Designing a nanobody against ribosomal silencing factor RsfS

The binder covers a patch of Bacteroidota RsfS where strands, loops and a helical stretch meet, mixing aromatic and aliphatic side chains with charged ones. All structures and outcomes here are computed, with no experiment behind them.

Target: MQEQSLLEAVIKGLQDKKASHINQLDLRELEHRIADYFIIAEAESKIQVRAIAQGVEDFALRMSKEKPYRTEGFENAEWIIVDFINIVVHIFQREARMHYQLEQLWGDAISTPIPD

Starting nanobody: QVQLVESGGGSVQAGGSLRLSCAASGNISSIETMGWFRQGPGKEREGVASIITSDGSTYYTDSVKGRFTISQDNAKNTIYLQMNSLKPEDTAMYFCAGTGRYAGRLIFPPFYEYWGRGTQVTVSS

Modelled complex:
Amino acid sequence: MQEQSLLEAVIKGLQDKKASHINQLDLRELEHRIADYFIIAEAESKIQVRAIAQGVEDFALRMSKEKPYRTEGFENAEWIIVDFINIVVHIFQREARMHYQLEQLWGDAISTPIPD
Amino acid sequence: QVQLVESGGGSVQAGGSLRLSCAASGNISSIETMGWFRQGPGKEREGVASIITSDGSTYYTDSVKGRFTISQDNAKNTIYLQMNSLKPEDTAMYFCAGTGRYAGRLIFPPFYEYWGRGTQVTVSS
């Protein structure tokens, strides 16, 4: 399965579930990279964050036949990680995204905003 | 299953030093990154330092750079935190953590799968 197919599926899953402020971080040029891409998005409520994570998993399975290696934080839903190994999806409640500023830690990555 | 056990906590006067240890046991060959976290009274758990076990690369949060040193002894499956020039604001419960999935700049709790019970560090003025 090609990474572009999984990347497209993830983005479509986010957009279908109305995730906000979708940002792609390209990590491929970084030393000690943990993935090729981080895909980061937010929603206003924990219920929306869970729905987005489920949508990402559903679209990845249907469109690219990919299941995540691991999903973390689903119960609390302030920050859900859906880890597909080479693509790691981060879905935040808006307040948590502002608090953690995950993108700042990887500020040397190439950042590309993706239309909602 | 991985178990992490911290030791070395205690009380010390400001300006003093402490060395924390974290011994790992179980399926430890799968661990890629280990780290130290701390939680002060009424505060959220925050990252302190991390180390990539395969090559010893380290990362520190700004508040401890130059004062704290993370290190490892792979023969003993143990990481350490040498804490120098301690300040009252370093008072916290200190936790050891590990992850088998991620190798990198890991100072956020959701990246970590395994956690110790913690050891208390108290710095008096």

Numbering runs sequentially along each chain rather than following an antibody scheme. Every replacement is in the binder. Each mutant is compared with the reference, the best design so far.

1. Would Arg101Ser + Arg105His make predicted binding worse or better? Far worse. In the reference, these CDR3 arginines form salt bridges with target Asp83 and Asp108, respectively, and hydrogen-bond to the target backbone. The mutant has no reliable pose. Shorter, largely uncharged side chains probably cannot keep those links, though neither replacement can be blamed alone.

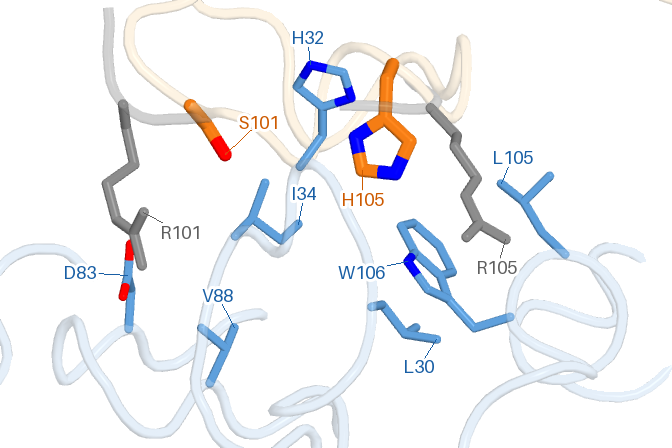
Arg101Ser + Arg105His overlaid on the reference pose near target Asp83, Leu105 and Trp106, with old side chains gray, new ones orange and target residues blue. Each close-up shows one of several predicted models, with close polar atoms joined by dashes; the discussion ignores those that don't recur across predictions.

2. What does Tyr102Phe + Arg105Leu do to predicted affinity? It lowers it. Binder Tyr102, in CDR3, rests on target Ile34 and hydrogen-bonds to target Asp83. Phenylalanine lacks the hydroxyl for that bond, and leucine lacks the charge to pair with target Asp108. Either change could matter, and the mutant's placement is uncertain.

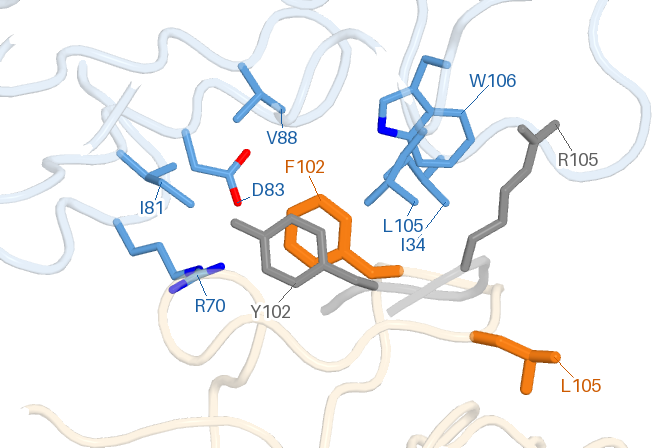
Tyr102Phe + Arg105Leu near target Ile34, Asp83 and Trp106.

3. Does Tyr102Thr gain or lose predicted affinity? Neither; it stays about level. Threonine gives up the contacts with target Ile34 and Asp83 and settles against target His32, while binder Arg101 comes near the similarly charged target Arg70. The tyrosine's hydrogen bond therefore seems dispensable. The reference stays.

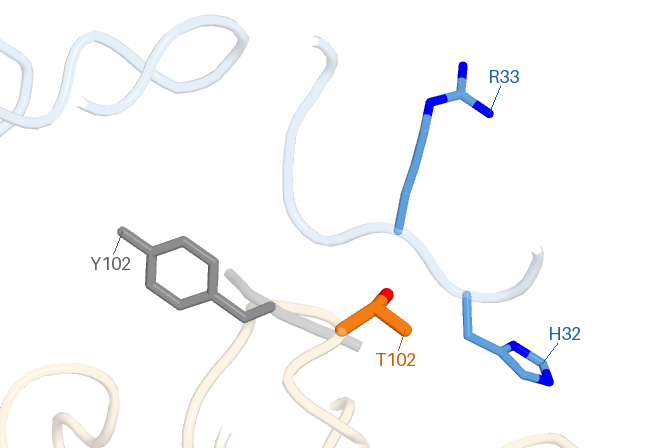
Tyr102Thr near target His32 and Arg33, with the old binder overlaid on the new pose.

4. Compared with the reference, is Ile52Leu expected to gain or lose affinity? Neither, so it is not kept. Both isomers pack against target His32 from CDR2, suggesting that this contact tolerates a change in branching. Binder Asp55 also approaches the negative target Glu31, with no evident net cost.

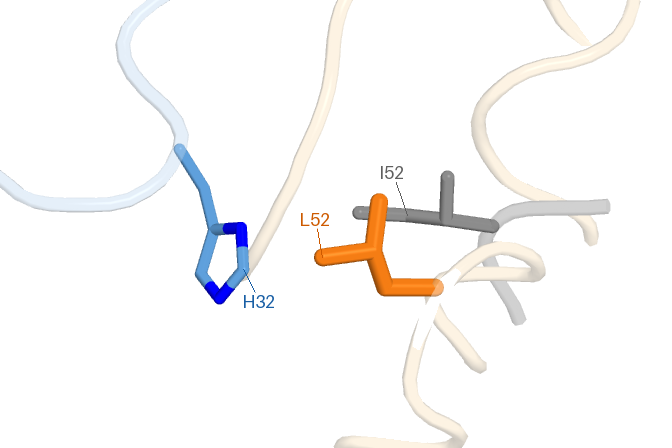
Ile52Leu beside target His32.

5. Does predicted binding drop with Arg101Tyr + Tyr102Phe? Yes, steeply, and no dependable pose emerges. Both original side chains make polar links to target Asp83, and the new pair has neither the charge at 101 nor the hydroxyl at 102. Since mutant 3 tolerates losing that hydrogen bond, the arginine is the likelier cause.

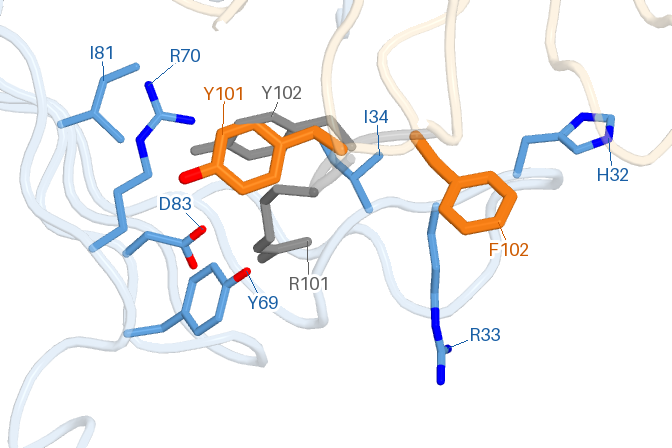
Arg101Tyr + Tyr102Phe overlaid on the reference pose near target Ile34, Tyr69 and Asp83.

6. Would Ile52Gln + Phe108Leu be predicted to bind less well than the reference? Yes, less well. Binder Phe108, in CDR3, lies against target Trp79, Tyr100, Leu102 and Leu105, whereas leucine reaches only Trp79. Glutamine loses the packing on target His32, and binder Arg105 lets go of target Leu105. Thinner packing plausibly explains the decline, but the replacements' shares are unknown.

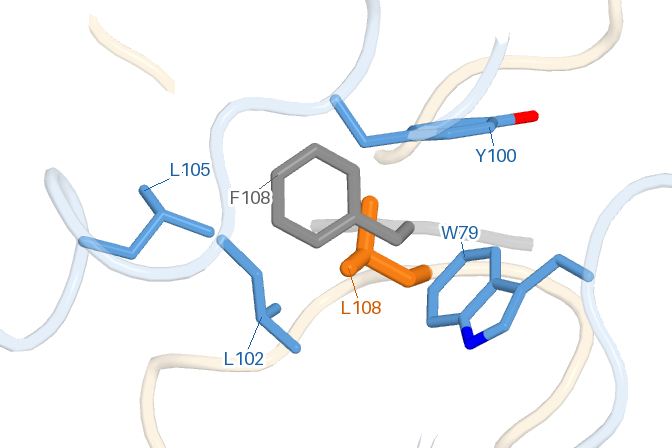
Phe108Leu near target Trp79, Tyr100, Leu102 and Leu105.

7. Would Phe108Trp + Glu113Asp make modelled binding worse or better? Neither, and the reference stays. Tryptophan keeps target Trp79 but trades the helix contacts for target Ile81. In CDR3, Asp113 forms a salt bridge with target Arg70, which the glutamate only grazed. Binder Leu106 gains target Trp79, while binder Phe111 loses target His90. These gains and losses may cancel.

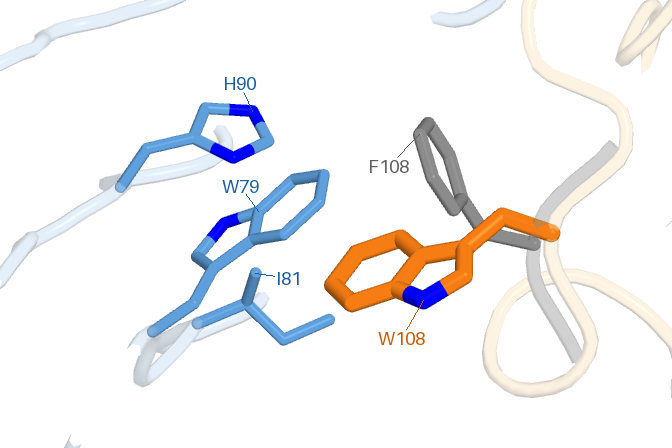
Phe108Trp near target Trp79, Ile81 and His90, with the old binder overlaid on the new pose.

8. What does Arg101Asn do to computed affinity? It lowers it sharply, leaving no trustworthy pose. This single replacement isolates the arginine, which pairs with target Asp83, hydrogen-bonds to the backbone of target Ile34 and Ile85, and packs against target Tyr69 and Ile85. Asparagine is polar but probably too short to do all this, and it has no charge.

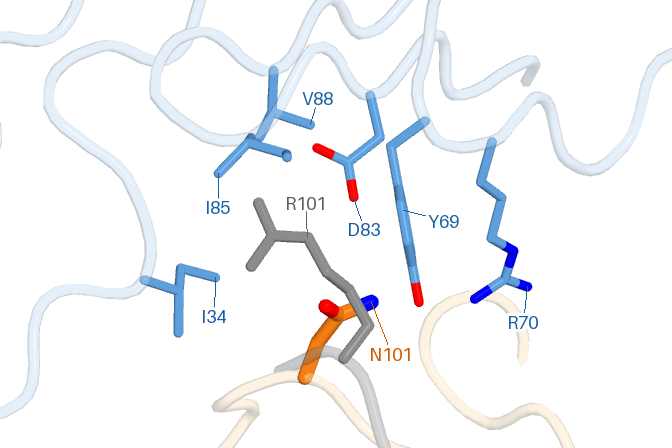
Arg101Asn overlaid on the reference pose near target Ile34, Tyr69, Asp83 and Ile85.

9. Does Asp55Tyr + Arg101Asn gain or lose predicted affinity? It loses a great deal. Binder Asp55, in CDR2, hydrogen-bonds to target His32 in the reference, but the mutant cannot be placed reliably. Arg101Asn alone already causes a large drop, so we learn only that Tyr55 does not rescue it.

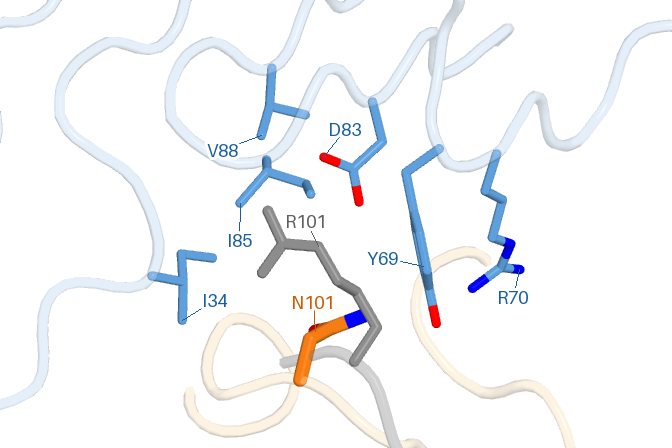
Arg101Asn overlaid on the reference pose beside target Arg70, Asp83 and Ile85.

10. Against the reference, is Phe108Asp + Glu113Asp expected to gain or lose affinity? It loses heavily, and its pose is unresolved. Mutant 7 carries the same Glu113Asp and holds level, which points to position 108. A small, charged aspartate is presumably a poor partner for the hydrophobic surface around target Trp79 and Leu105.

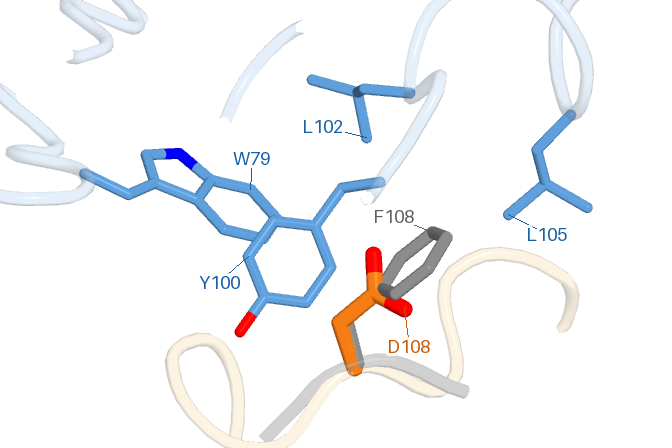
Phe108Asp overlaid on the reference pose near target Trp79, Tyr100, Leu102 and Leu105.

11. Does modelled binding drop with Phe108Thr + Phe111Ala? Yes, severely, with no credible pose. Binder Phe111, also in CDR3, packs against target Trp79, Ile81, His90, Leu102 and Trp106, next to the patch under binder Phe108. Shrinking both rings probably leaves much of this surface uncovered, although their separate costs are unknown.

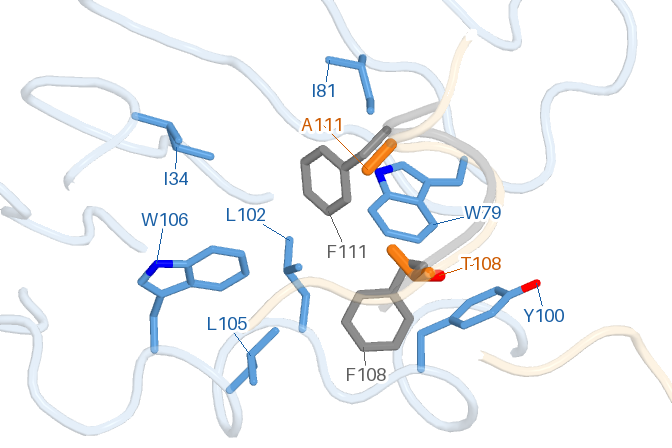
Phe108Thr + Phe111Ala overlaid on the reference pose near target Trp79, Ile81, Leu102 and Trp106.

12. Would Tyr59Leu + Arg101Tyr be predicted to bind less well than the reference? Yes, far less well, and its placement is unreliable. Binder Tyr59, in CDR2, has no persistent target contact here, so the lost arginine is the likelier culprit. Serine, asparagine and tyrosine at 101 all lack a positive charge for target Asp83.

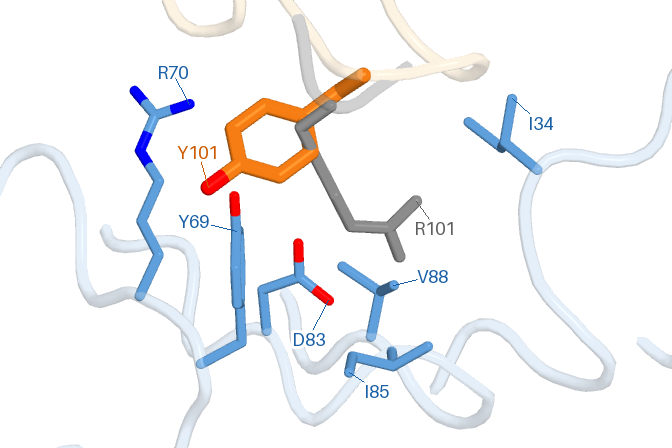
Arg101Tyr overlaid on the reference pose near target Tyr69, Asp83 and Ile85.

13. Would Tyr102Ile + Phe111Trp make predicted binding worse or better? Better, and this becomes the reference. Trp111 keeps target Ile81, leaves the phenylalanine's other partners for target Ile34 and Val88, and adds a backbone hydrogen bond with target Arg70. Ile102 only brushes the target loop from His32 to Ile34, and binder Arg101 nears the positive target Arg70. The larger ring may suit the strands better, but neither replacement is tested alone.

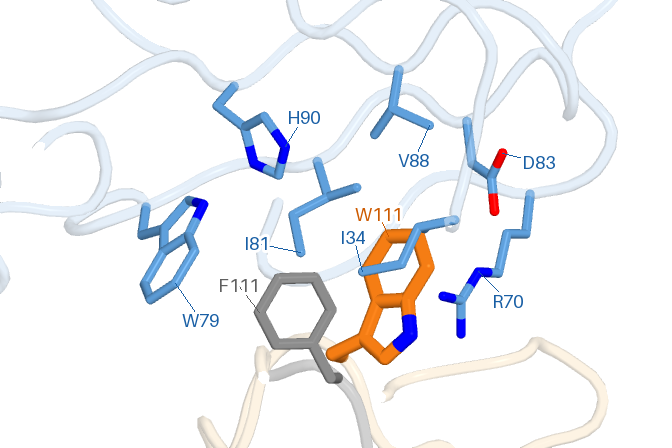
Phe111Trp near target Ile34, Arg70, Ile81 and Val88.

14. What does Leu106Phe do to predicted affinity? It raises it, and the replacement is carried forward. This CDR3 leucine touches target Ile34 and Trp106. Phenylalanine keeps both and adds target Trp79, His90 and Leu102, apparently filling space that binder Phe111 once covered. Binder Trp111 also gains packing against target Asp83.

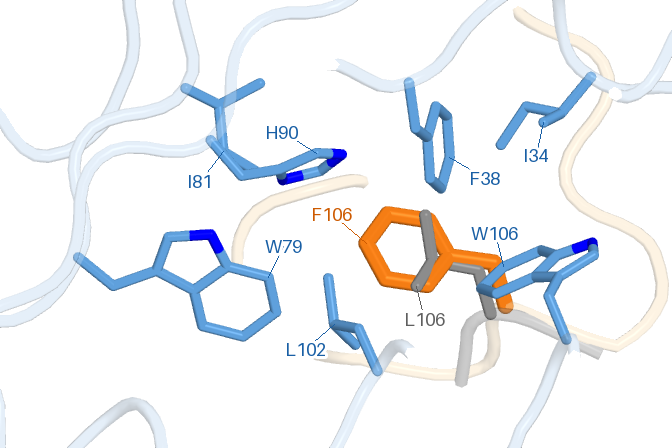
Leu106Phe near target Ile34, Trp79, His90, Leu102 and Trp106.

15. Does Thr99Val + Gly100Asn gain or lose computed affinity? It gains, and both CDR3 replacements join the reference. Val99 only skims target Arg70, as threonine did, and Asn100 grazes target Tyr69, where glycine had no lasting contact. Elsewhere, binder Glu113 gains a hydrogen bond to target Tyr69, and binder Arg101 regains its bond to the backbone of target Ile34. The direct contacts explain little, so the pair may act by shaping the loop.

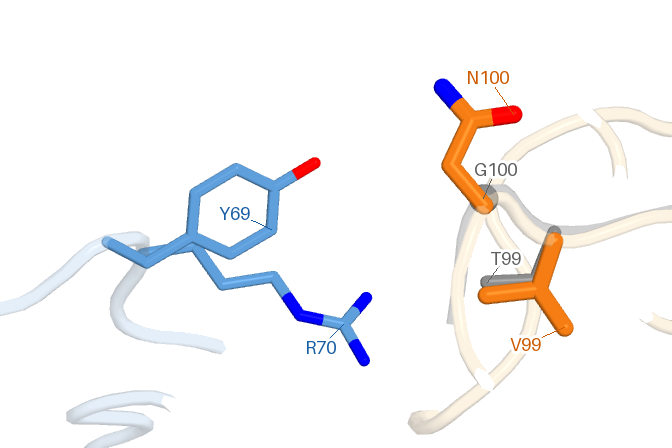
Thr99Val + Gly100Asn near target Tyr69 and Arg70.

16. Compared with the reference, is Ile102Phe + Trp111Leu expected to gain or lose affinity? It loses by a wide margin and is dropped. Leu111 keeps target Ile34 and the backbone bond with target Arg70, but sheds the packing on target Arg70, Ile81, Asp83 and Val88. Phe102 shifts from target Ile34 to His32. Binder Ile52 loses target His32, and binder Arg101 trades packing on target Ile85 for Ile34. Lost bulk at 111 is a plausible cause, though Phe102 may contribute.

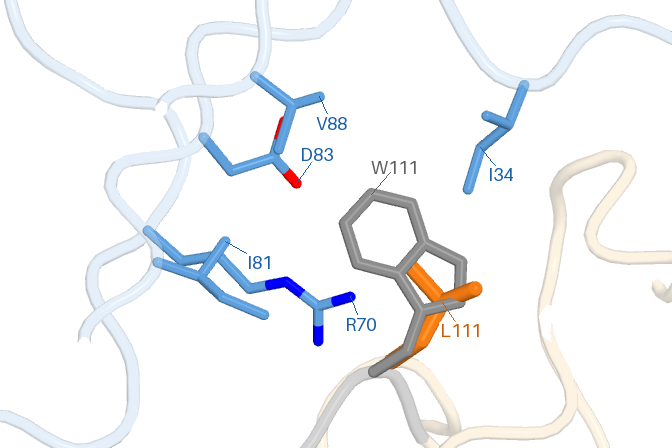
Trp111Leu near target Ile34, Arg70, Ile81, Asp83 and Val88.

The best design is mutant 15, carrying Thr99Val + Gly100Asn + Tyr102Ile + Leu106Phe + Phe111Trp. It is predicted to bind far better than the starting nanobody, with a confidently modelled interface.

Final nanobody: QVQLVESGGGSVQAGGSLRLSCAASGNISSIETMGWFRQGPGKEREGVASIITSDGSTYYTDSVKGRFTISQDNAKNTIYLQMNSLKPEDTAMYFCAGVNRIAGRFIFPPWYEYWGRGTQVTVSS

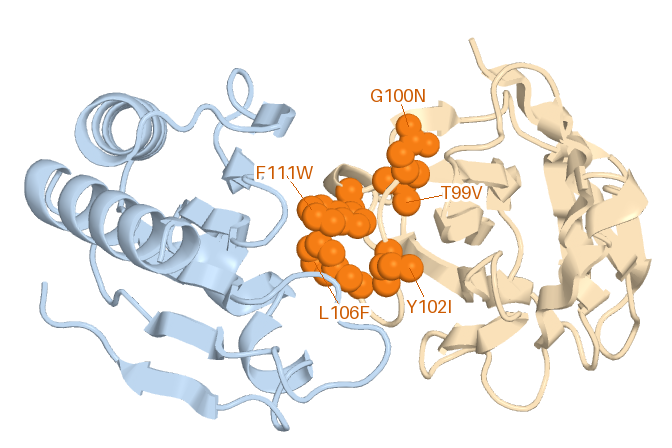
The final complex, with the target pale blue, the binder pale orange and side chains that differ from the start as orange spheres.

For this target, the predictions favor a CDR3 that combines charge pairing with broad aromatic packing. The clearest preference is for arginine at binder position 101, reaching target Asp83 and the nearby backbone. Binder Arg105 and Glu113 pair with target Asp108 and Arg70, respectively, though neither is tested alone.

The best model has phenylalanine at binder 106 and 108, covering the region around target Trp79 and the helix, and tryptophan at binder 111, over target Ile81 and Val88. Binder Val99 and Asn100 help as a pair, while CDR2 supplies packing and hydrogen bonds to target His32.

Binder 52 accepts isoleucine or leucine, and binder 102 accepts tyrosine, threonine or, alongside Trp111, isoleucine. Phenylalanine at 102 appears only in poorer mutants, always with another replacement. Above all, the predictions argue against removing binder Arg101, placing a negative charge at binder 108, or shrinking the aromatic side chains at binder 108 and 111.